# Tuning an antibody against thioredoxin, side chain by side chain

The target is a bacterial thioredoxin.

Target sequence: MGALSVNSDNFDCEVLKCSKPVIVDFWASWCGPCMRLSPIIDEIADELSDKVKIVKVNTEENPSINTQYNVLSIPTLILFKNGKMIDSMIGVSSKKNISDWILSII

Starting antibody Fv, with its heavy chain (HC) and light chain (LC) each numbered sequentially: VH: QVQLVQSGAEVKKPGASVKVSCKASGYIFGDSALHWVRQAPGQGLEWMGRIPGSSGKTKYAPRLQDRVTMTRDTSTSTVYMELSSLRSEDTAVYYCARLSYDDEYEPTVWGQGTTVTVSS VL: DVVMTQSPLSLPVTLGQPASISCKSSQSYSEKIQKYLLNWFQQRPGQSPRRLIYKASNRASGVPDRFSGSGSGTDFTLKISRVEAEDVGVYYCMQLFIYSATFGQGTRLEIK

Modelled complex:
């Protein structure tokens, strides 16, 4: 199933007002490391679906979201809880490292 | 093998425009953004802007945004940089480059450079 | 706008001796972001630039291990443990942002 794509029209609903913790994967198609991370994020989204919601935001299509959360580089994963930014991870990492990070903070 | 091959040297008069091409090969054109960087004689590197191969959505250096236009042609895997209202201080070598965050996943590559001379 | 400031701008070095080049960013971000954005390039006379270091300390492929990068916060350093004749050129730090890039003014390394 993989991670849901989110844009400026539904970010509030899908991320900020979600009752579960939400991980947002900021990416772009021109970003080689992002493309390497994408299938890993999809696997984690399926495996941890009972604990966390994982979504993707295309930074080329959603510059206002990037500005609001000060996204300066990609890939960037941001954790949201109760509509608030709690933590972030920058760059490519292993599936285990990302899963452990998510589980340690939710 | 990833290559960026640029068009040849140009000599222009003040007030004219120049259009430099950069043909990419050895990777999927839509999977990268290409940047333009120039270097005046004896000077440092100046970032001019960039264009993603897939979206074509440009970003330009604020100092140049009124005079620079970048376009791309996905069918030929080529980007173009056009600089208008040329002045003598636009004399420089113009580079296209694929600039990446992480060499492990996407190596950085530079074109050979294109010399543009602006003289009256 | 972010400014990257290098020092020294001119660096004469005796063959076989170490060299050190400083780069400072005018804007403070988190340490992880600052390191992720930070690159070093070498431009030999008459050539296109080539990347030496990415993510502050990772050597690019084919770069000799006498080159190393380090730093934290806004302050970064490129070191060459033993300068060789082929190291003559100009060295640039650069921050690569999602929509832009910013170069330092360059450090010219020469053999004295």
């Amino acid at each position: 199933m993989g991670a849901l794509s989110v844009n400026s029209d539904n970010f509030d609903c899908e991320v900020l007002k979600c009752s579960k913790p939400v991980i947002v994967d900021f990416w772009a198609s021109w970003c080689g490391p992002c493309m390497r991370l994408s299938p890993i994020i999809d696997e984690i989204a399926d495996e941890l679906s009972d604990k966390v919601k994982i979504v993707k935001v295309n930074t080329e299509e959603n510059p206002s979201i990037n500005t609001q959360y000060n996204v300066l580089s990609i890939p960037t994963l941001i954790l949201f809880k109760n509509g608030k930014m709690i933590d972030s991870m920058i760059g490519v990492s292993s599936k285990k490292n990302i899963s452990d990070w998510i589980l340690s903070i939710i | 093998q990833v290559q960026l091959v640029q068009s040849g040297a140009e000599v222009k008069k003040p007030g004219a425009s120049v259009k430099v091409s950069c043909k990419a090969s050895g990777y999927i054109f839509g999977d990268s953004a290409l940047h333009w960087v120039r270097q005046a004689p004896g000077q440092g590197l100046e970032w001019m802007g960039r264009i993603p191969g897939s979206s074509g959505k440009t970003k330009y250096a604020p100092r140049l945004q009124d005079r620079v236009t970048m376009t791309r042609d996905t069918s030929t895997s080529t980007v173009y940089m056009e600089l208008s209202s040329l002045r003598s201080e636009d004399t420089a070598v113009y580079y296209c480059a694929r600039l990446s965050y992480d060499d492990e996943y996407e190596p950085t590559v530079w074109g050979q450079g294109t010399t543009v001379t602006v003289s009256s | 706008d972010v400014v990257m400031t290098q020092s020294p701008l001119s660096l004469p070095v005796t063959l076989g001796q170490p060299a050190s080049i400083s780069c400072k960013s005018s804007q403070s971000y988190s340490e992880k972001i600052q390191k992720y954005l930070l690159n070093w390039f070498q431009q030999r006379p008459g050539q296109s630039p080539r990347r030496l270091i990415y993510k502050a300390s990772n050597r690019a492929s084919g770069v000799p291990d006498r080159f190393s990068g380090s730093g934290s916060g806004t302050d970064f350093t490129l070191k060459i443990s033993r300068v060789e004749a082929e190291d003559v050129g100009v060295y640039y730090c650069m921050q690569l942002f999602i929509y832009s890039a910013t170069f330092g003014q360059g450090t010219r390394l020469e053999i004295k």

All structures and binding effects described here are predicted by computer, not measured in a laboratory.

## 1. HC G30K

HC Gly30, in CDR-H1, only grazes target Ser29, and this change gives it a long, positively charged side chain. Predicted binding is essentially unchanged, so the starting design remains the running best. Lysine makes the same marginal contact, probably because the position lies at the rim of the interface.

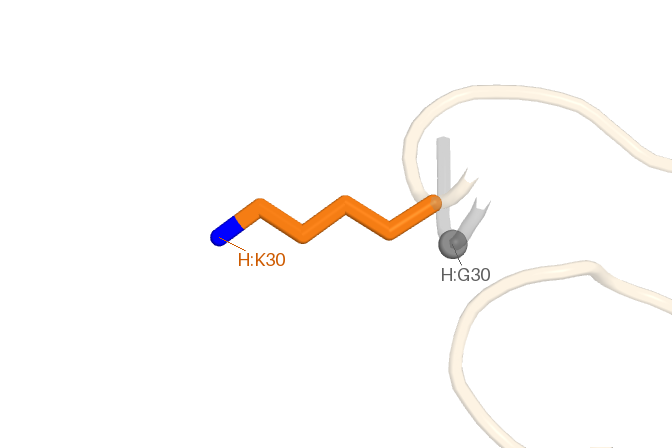
HC G30K, with no target residue near enough to draw; close-ups show the old side chain in gray, the new one in orange and any target residues in blue. Here and below, any dashes link polar atoms that lie close in one sampled model; the text follows the consensus of the predictions, so the two can differ.

## 2. HC Y101W

HC Tyr101, in CDR-H3, rests against target Trp30, Ser73 and Ile74. With tryptophan in its place, the mutant outperforms the starting design in silico and becomes the running best. HC Trp101 meets the same residues, so the likely gain is in fit: its larger ring system may cover this mostly nonpolar patch more fully.

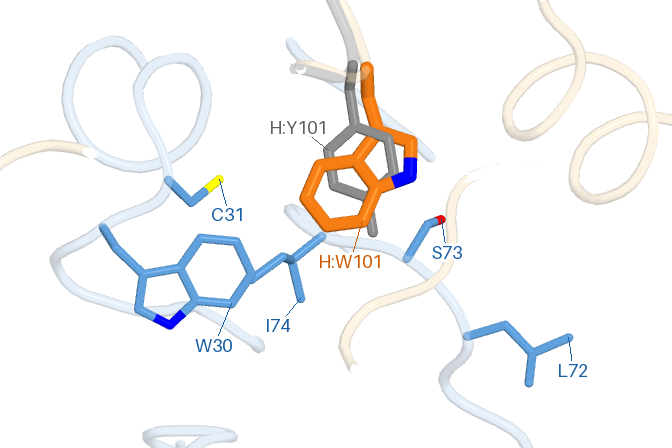
HC Y101W beside target Trp30, Ser73 and Ile74.

## 3. HC G30L

Leucine replaces HC Gly30, which now brushes target Ser29 and Trp30. The mutant ties with the running best in silico and is not kept. Leucine engages neither residue more closely. Since lysine also has no effect, this position seems too peripheral for either charge or nonpolar bulk to matter.

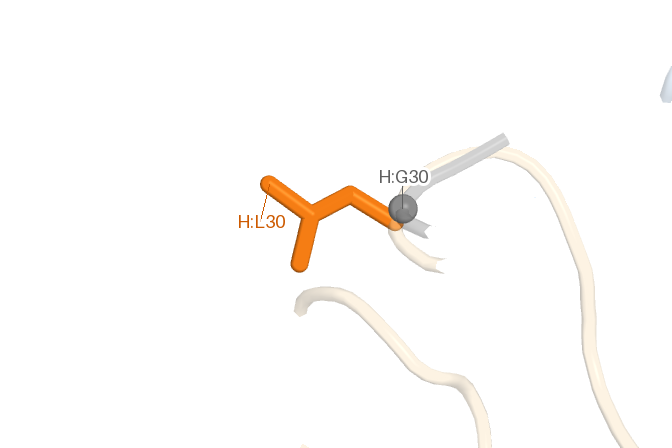
HC G30L, with no target residue within drawing range.

## 4. LC Y36N + L37Q

Two CDR-L1 residues become polar amides. LC Tyr36 lies against target Ser73, Ile90 and Gly91 and hydrogen-bonds to the backbone of Ile74, while LC Leu37 skims target Leu72 and Ser73.

Predicted binding is far weaker than for the running best, and both changes are dropped. The mutant cannot be placed reliably on the target, so its contacts are unknown. Losing the broad tyrosine ring is a plausible cause, but the two changes cannot be separated.

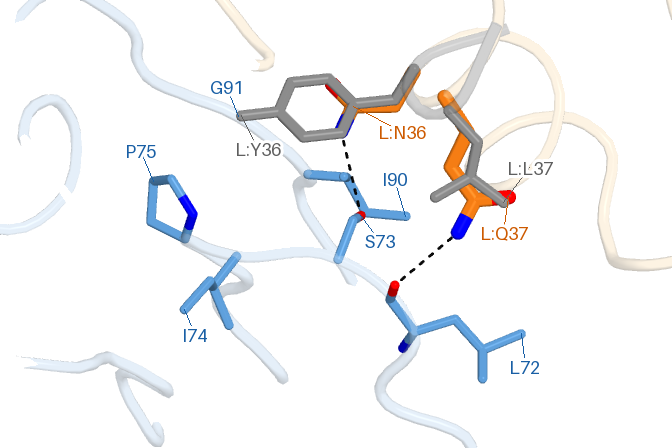
LC Y36N + L37Q with target Leu72, Ser73, Ile74, Ile90 and Gly91.

## 5. HC W101E + LC I98S

HC Trp101 covers target Trp30, Ser73 and Ile74. LC Ile98, in CDR-L3, contacts target Trp30 and the stretch from Val71 to Ile74, with a backbone-to-backbone hydrogen bond to Leu72. With glutamate and serine in their places, the mutant underperforms the running best in silico and is set aside.

HC Glu101 hardly reaches the target. LC Ser98 keeps the backbone bond and adds a hydrogen bond to the target's Ile74 backbone, but neither new residue contacts target Trp30. New polar bonds apparently cannot repay the combined loss of nonpolar packing.

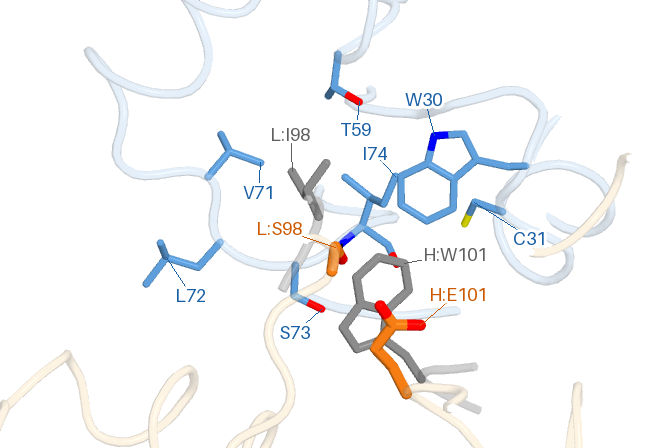
HC W101E + LC I98S near target Trp30 and Val71 through Ile74.

## 6. HC P52E

HC Pro52, in CDR-H2, leans on target Trp30 and here becomes glutamate. Predicted binding holds level, and the running best stands. Glutamate also lies against Trp30, perhaps using its methylene groups as proline uses its ring, while the charge finds no evident partner.

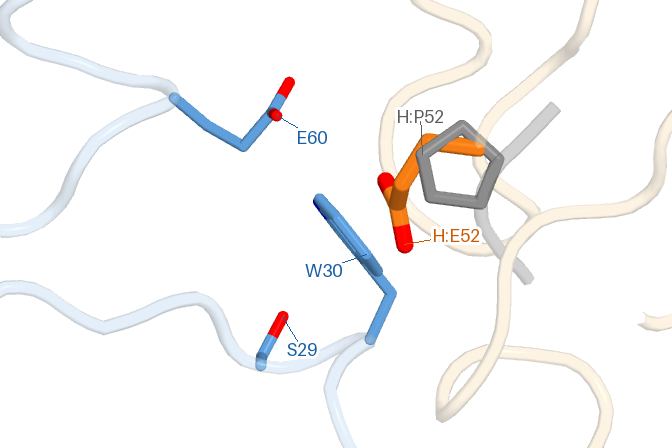
HC P52E with target Ser29, Trp30 and Glu60.

## 7. LC F97I + I98W

In CDR-L3, isoleucine replaces LC Phe97, which grazes target Leu72. Tryptophan replaces LC Ile98, which nestles against target Trp30 and Val71 through Ile74.

The mutant underperforms the running best in silico by a wide margin and is discarded. No dependable bound structure emerges. Tryptophan may be too large for the closely surrounded position 98, though removing the neighboring phenylalanine could also contribute.

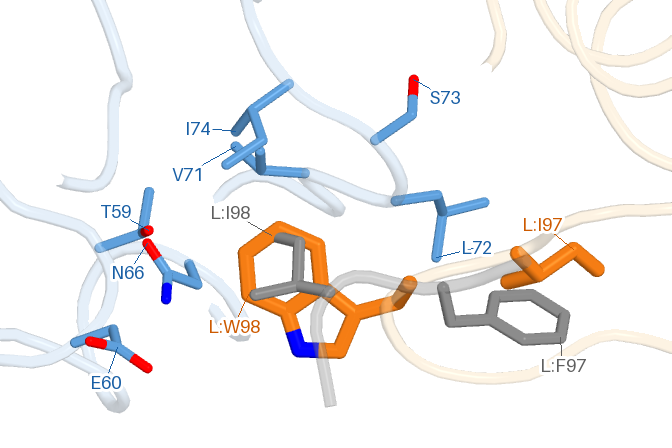
LC F97I + I98W near target Thr59 and Val71 through Ile74.

## 8. HC E106D + LC Q34L

HC Glu106, in CDR-H3, touches target Gly32 and hydrogen-bonds to its backbone. LC Gln34, in CDR-L1, has no lasting target contact. Changing them to aspartate and leucine leaves predicted binding about the same, and neither is carried forward.

HC Asp106 contacts target Pro33 and forms a salt bridge with Arg36, while LC Leu34 stays uninvolved. Elsewhere, the salt bridge between LC Lys32 and target Asp87 disappears, so gains and losses may cancel.

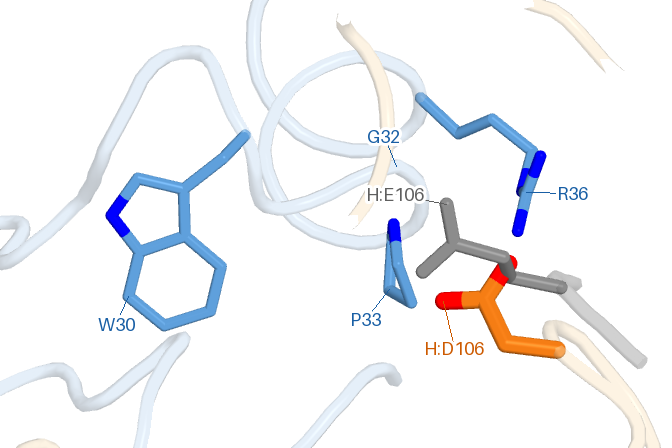
HC E106D beside target Gly32, Pro33 and Arg36.

## 9. HC D31Y + W101Y

Tyrosine replaces both HC Asp31, a CDR-H1 residue that skims target Ser29 through Gly32, and HC Trp101, which covers target Trp30, Ser73 and Ile74. In silico, the mutant matches the running best without displacing it.

HC Tyr31 settles against target Gly32 and Met35, with a backbone-to-backbone hydrogen bond to Gly32. HC Tyr101 retains only target Ser73. A gain at position 31 may be offsetting the loss of tryptophan.

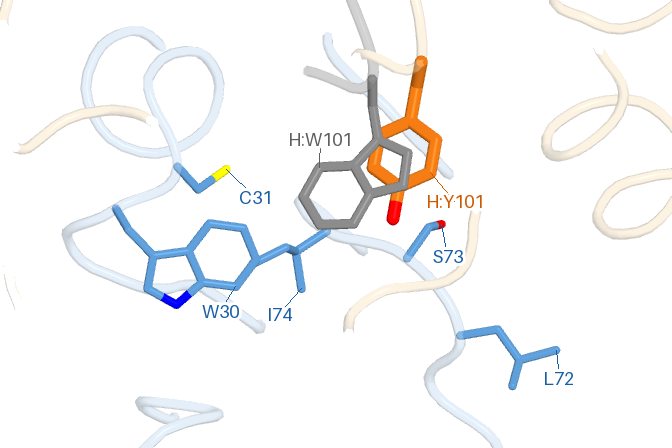
HC W101Y with target Trp30, Ser73 and Ile74.

## 10. HC E106F

Phenylalanine replaces HC Glu106, which contacts target Gly32 and hydrogen-bonds to its backbone. Predicted binding is weaker, so the running best keeps glutamate. The ring lies against target Gly32 and Pro33, but the hydrogen bond is gone. These residues begin a helix, where exposed backbone amides generally welcome a negative charge, so an acid probably suits the spot better.

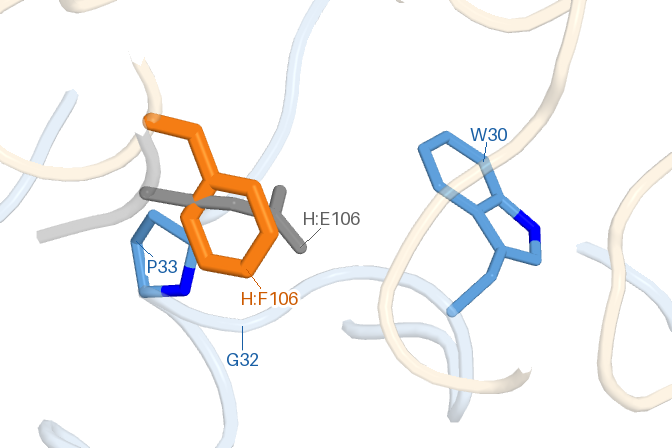
HC E106F near target Trp30, Gly32 and Pro33.

## 11. HC S54G + Y105K

HC Ser54, in CDR-H2, hydrogen-bonds to target Ser29, and HC Tyr105, in CDR-H3, spans target Pro33, Arg36 and Val92. They become glycine and lysine. The mutant underperforms the running best in silico and is not retained.

HC Gly54 loses touch with the target. HC Lys105 still reaches target Val92 and bonds to Arg36 through its backbone, but brings a positive charge near that arginine. The salt bridge from HC Arg50 to target Glu60 is also lost. Either change could account for the decline.

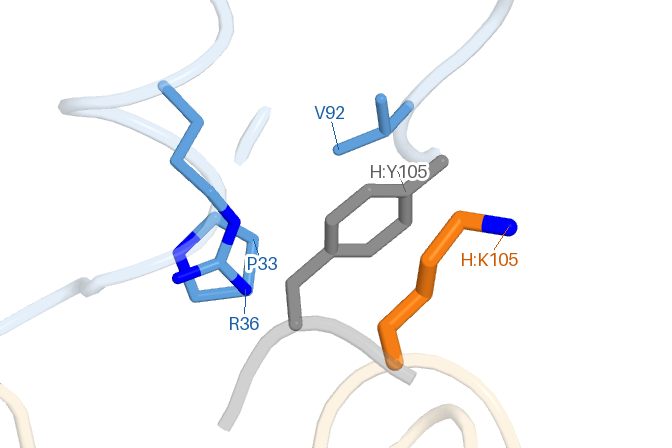
HC Y105K with target Pro33, Arg36 and Val92.

## 12. HC D31Y

HC Asp31, in light contact with target Ser29 through Gly32, becomes tyrosine, this time with HC Trp101 in place. Predicted binding is stronger, and this mutant takes over as the running best.

HC Tyr31 rests on target Gly32 and Met35, and the backbones of HC Tyr31 and Ser32 hydrogen-bond to those of target Gly32 and Trp30. Those bonds also appear in several mutants that bring no gain, so the ring's packing is the likelier benefit. The result supports reading mutant 9 as two opposing effects.

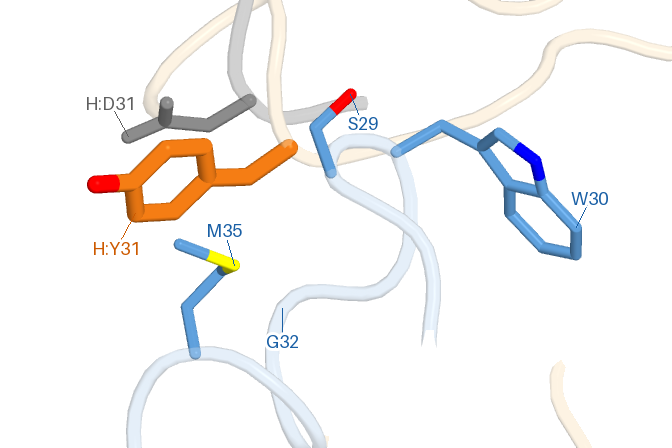
HC D31Y beside target Trp30, Gly32 and Met35.

## 13. HC E106S

HC Glu106, which now sits against target Pro33, is shortened to serine. The mutant underperforms the running best in silico, and glutamate stays. Serine makes no lasting contact, and HC Tyr31 loses its hold on target Gly32 and Met35. With aspartate tolerated but phenylalanine and serine disfavored, negative charge appears to be what this position needs.

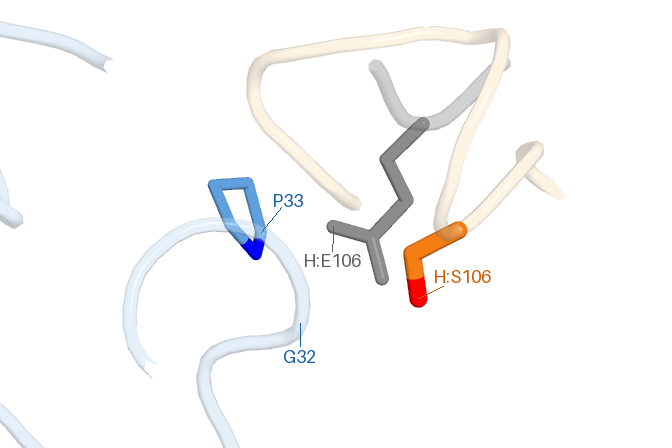
HC E106S with target Gly32 and Pro33.

## 14. HC W101Y + LC I98L

HC Trp101, on target Trp30, Ser73 and Ile74, returns to tyrosine. LC Ile98, on target Trp30, Thr59, Leu72 and Ile74, becomes leucine. Predicted binding is much weaker than for the running best, and the pair is rejected.

HC Tyr101 loses target Trp30. LC Leu98 keeps its backbone bond to target Leu72 but no longer packs against that residue or Thr59. Mutant 9 differs only in having LC Ile98 and shows no such steep drop, although against an earlier running best. This suggests that isoleucine's particular branching matters.

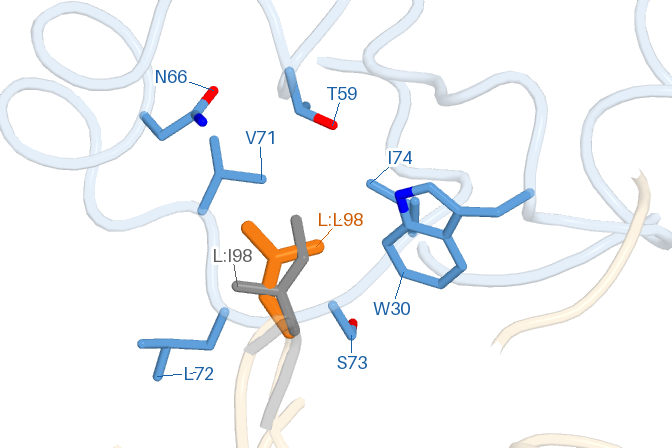
LC I98L among target Trp30, Thr59, Leu72 and Ile74.

## 15. HC A33V

HC Ala33, in CDR-H1, only just reaches target Trp30 and is enlarged to valine. The mutant performs on a par with the running best in silico, so alanine remains. Valine does make firmer contact with Trp30, but the added surface seems too small to matter.

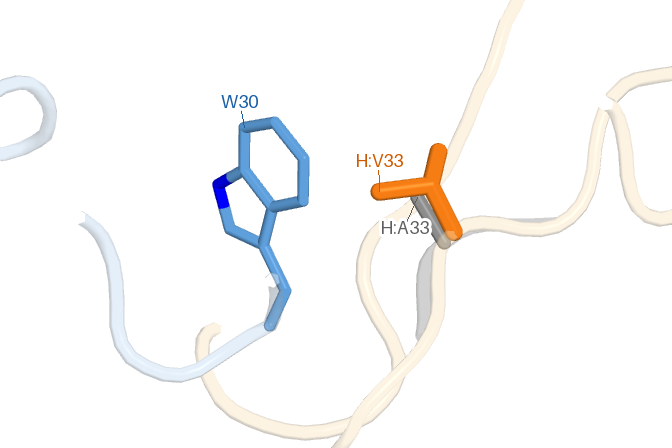
HC A33V next to target Trp30.

## 16. HC S32P

Proline replaces HC Ser32, a CDR-H1 residue whose backbone hydrogen-bonds to that of target Trp30. Predicted binding is far weaker, leaving the running best as it is.

That bond vanishes, along with the contacts of HC Tyr31 to target Gly32 and Met35. Proline has no amide hydrogen to donate and restricts backbone angles, so it probably disrupts the loop shape on which both residues depend.

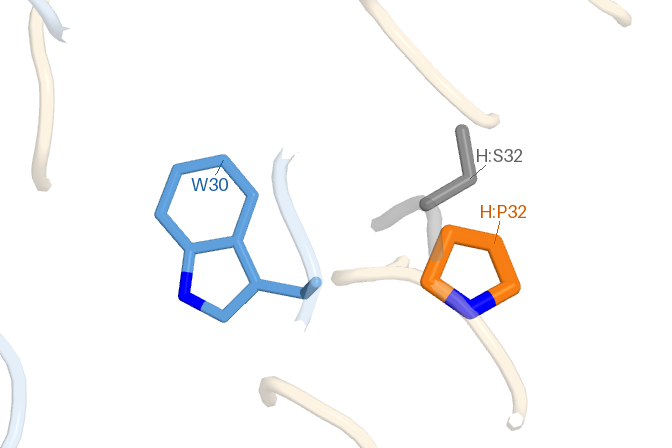
HC S32P beside target Trp30.

## 17. HC E104Y + LC Y99F

HC Glu104, in CDR-H3, has no lasting target contact and becomes tyrosine. LC Tyr99, in CDR-L3, hydrogen-bonds to target Asn66 and the backbone of Thr59, and becomes phenylalanine. The mutant outperforms the running best in silico, and both changes are kept.

LC Phe99 gives up those bonds and lies against target Glu60, while HC Tyr104 still makes no stable contact. Elsewhere, HC Lys57 gains packing against target Glu60, as does HC Tyr105 against Arg36, and LC Lys32 bonds to target Ser88, though some nonpolar contacts are lost. The contacts do not clearly explain the gain, and neither change can be credited alone.

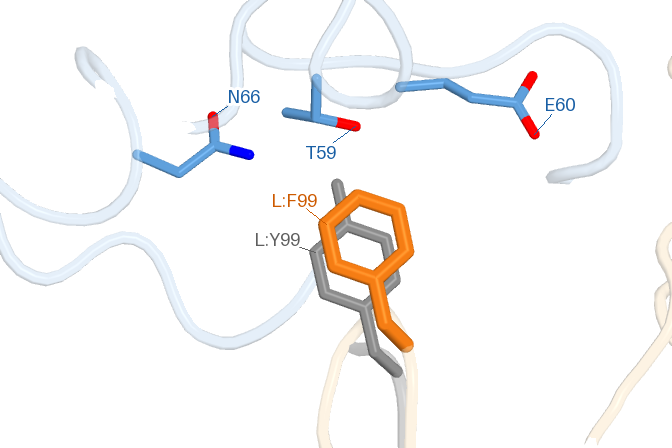
LC Y99F with target Thr59, Glu60 and Asn66.

## The final design and what the target favors

Mutant 17 is the overall best. It carries HC D31Y + Y101W + E104Y and LC Y99F, and its predicted binding is far stronger than that of the starting design, with a confidently modelled interface.

Final sequences: VH: QVQLVQSGAEVKKPGASVKVSCKASGYIFGYSALHWVRQAPGQGLEWMGRIPGSSGKTKYAPRLQDRVTMTRDTSTSTVYMELSSLRSEDTAVYYCARLSWDDYYEPTVWGQGTTVTVSS VL: DVVMTQSPLSLPVTLGQPASISCKSSQSYSEKIQKYLLNWFQQRPGQSPRRLIYKASNRASGVPDRFSGSGSGTDFTLKISRVEAEDVGVYYCMQLFIFSATFGQGTRLEIK

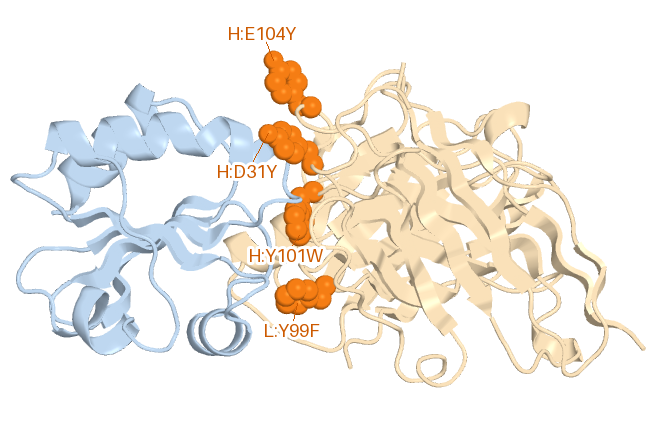
The whole final complex, with the target in pale blue, the antibody in pale orange and side chains that differ from the start as orange spheres.

The predictions favor well-fitted nonpolar side chains over target Trp30 and the loop from Val71 to Ile74, especially tryptophan at HC 101 and isoleucine at LC 98. LC Tyr36 extends this surface toward target Ile90 and Gly91. Around the target helix beginning at Gly32, they favor tyrosine at HC 31, a backbone free to hydrogen-bond at HC 32 and an acid at HC 106, with HC Tyr105 retained against target Arg36 and Val92. HC Tyr104 and LC Phe99 are supported only as a pair.

The changes tried at HC 30, 33 and 52 make little predicted difference. The predictions argue against proline at HC 32, loss of the charge at HC 106, and combinations that reshape LC Ile98 or trade the rings at LC 36, HC 101 or HC 105 for polar or charged side chains.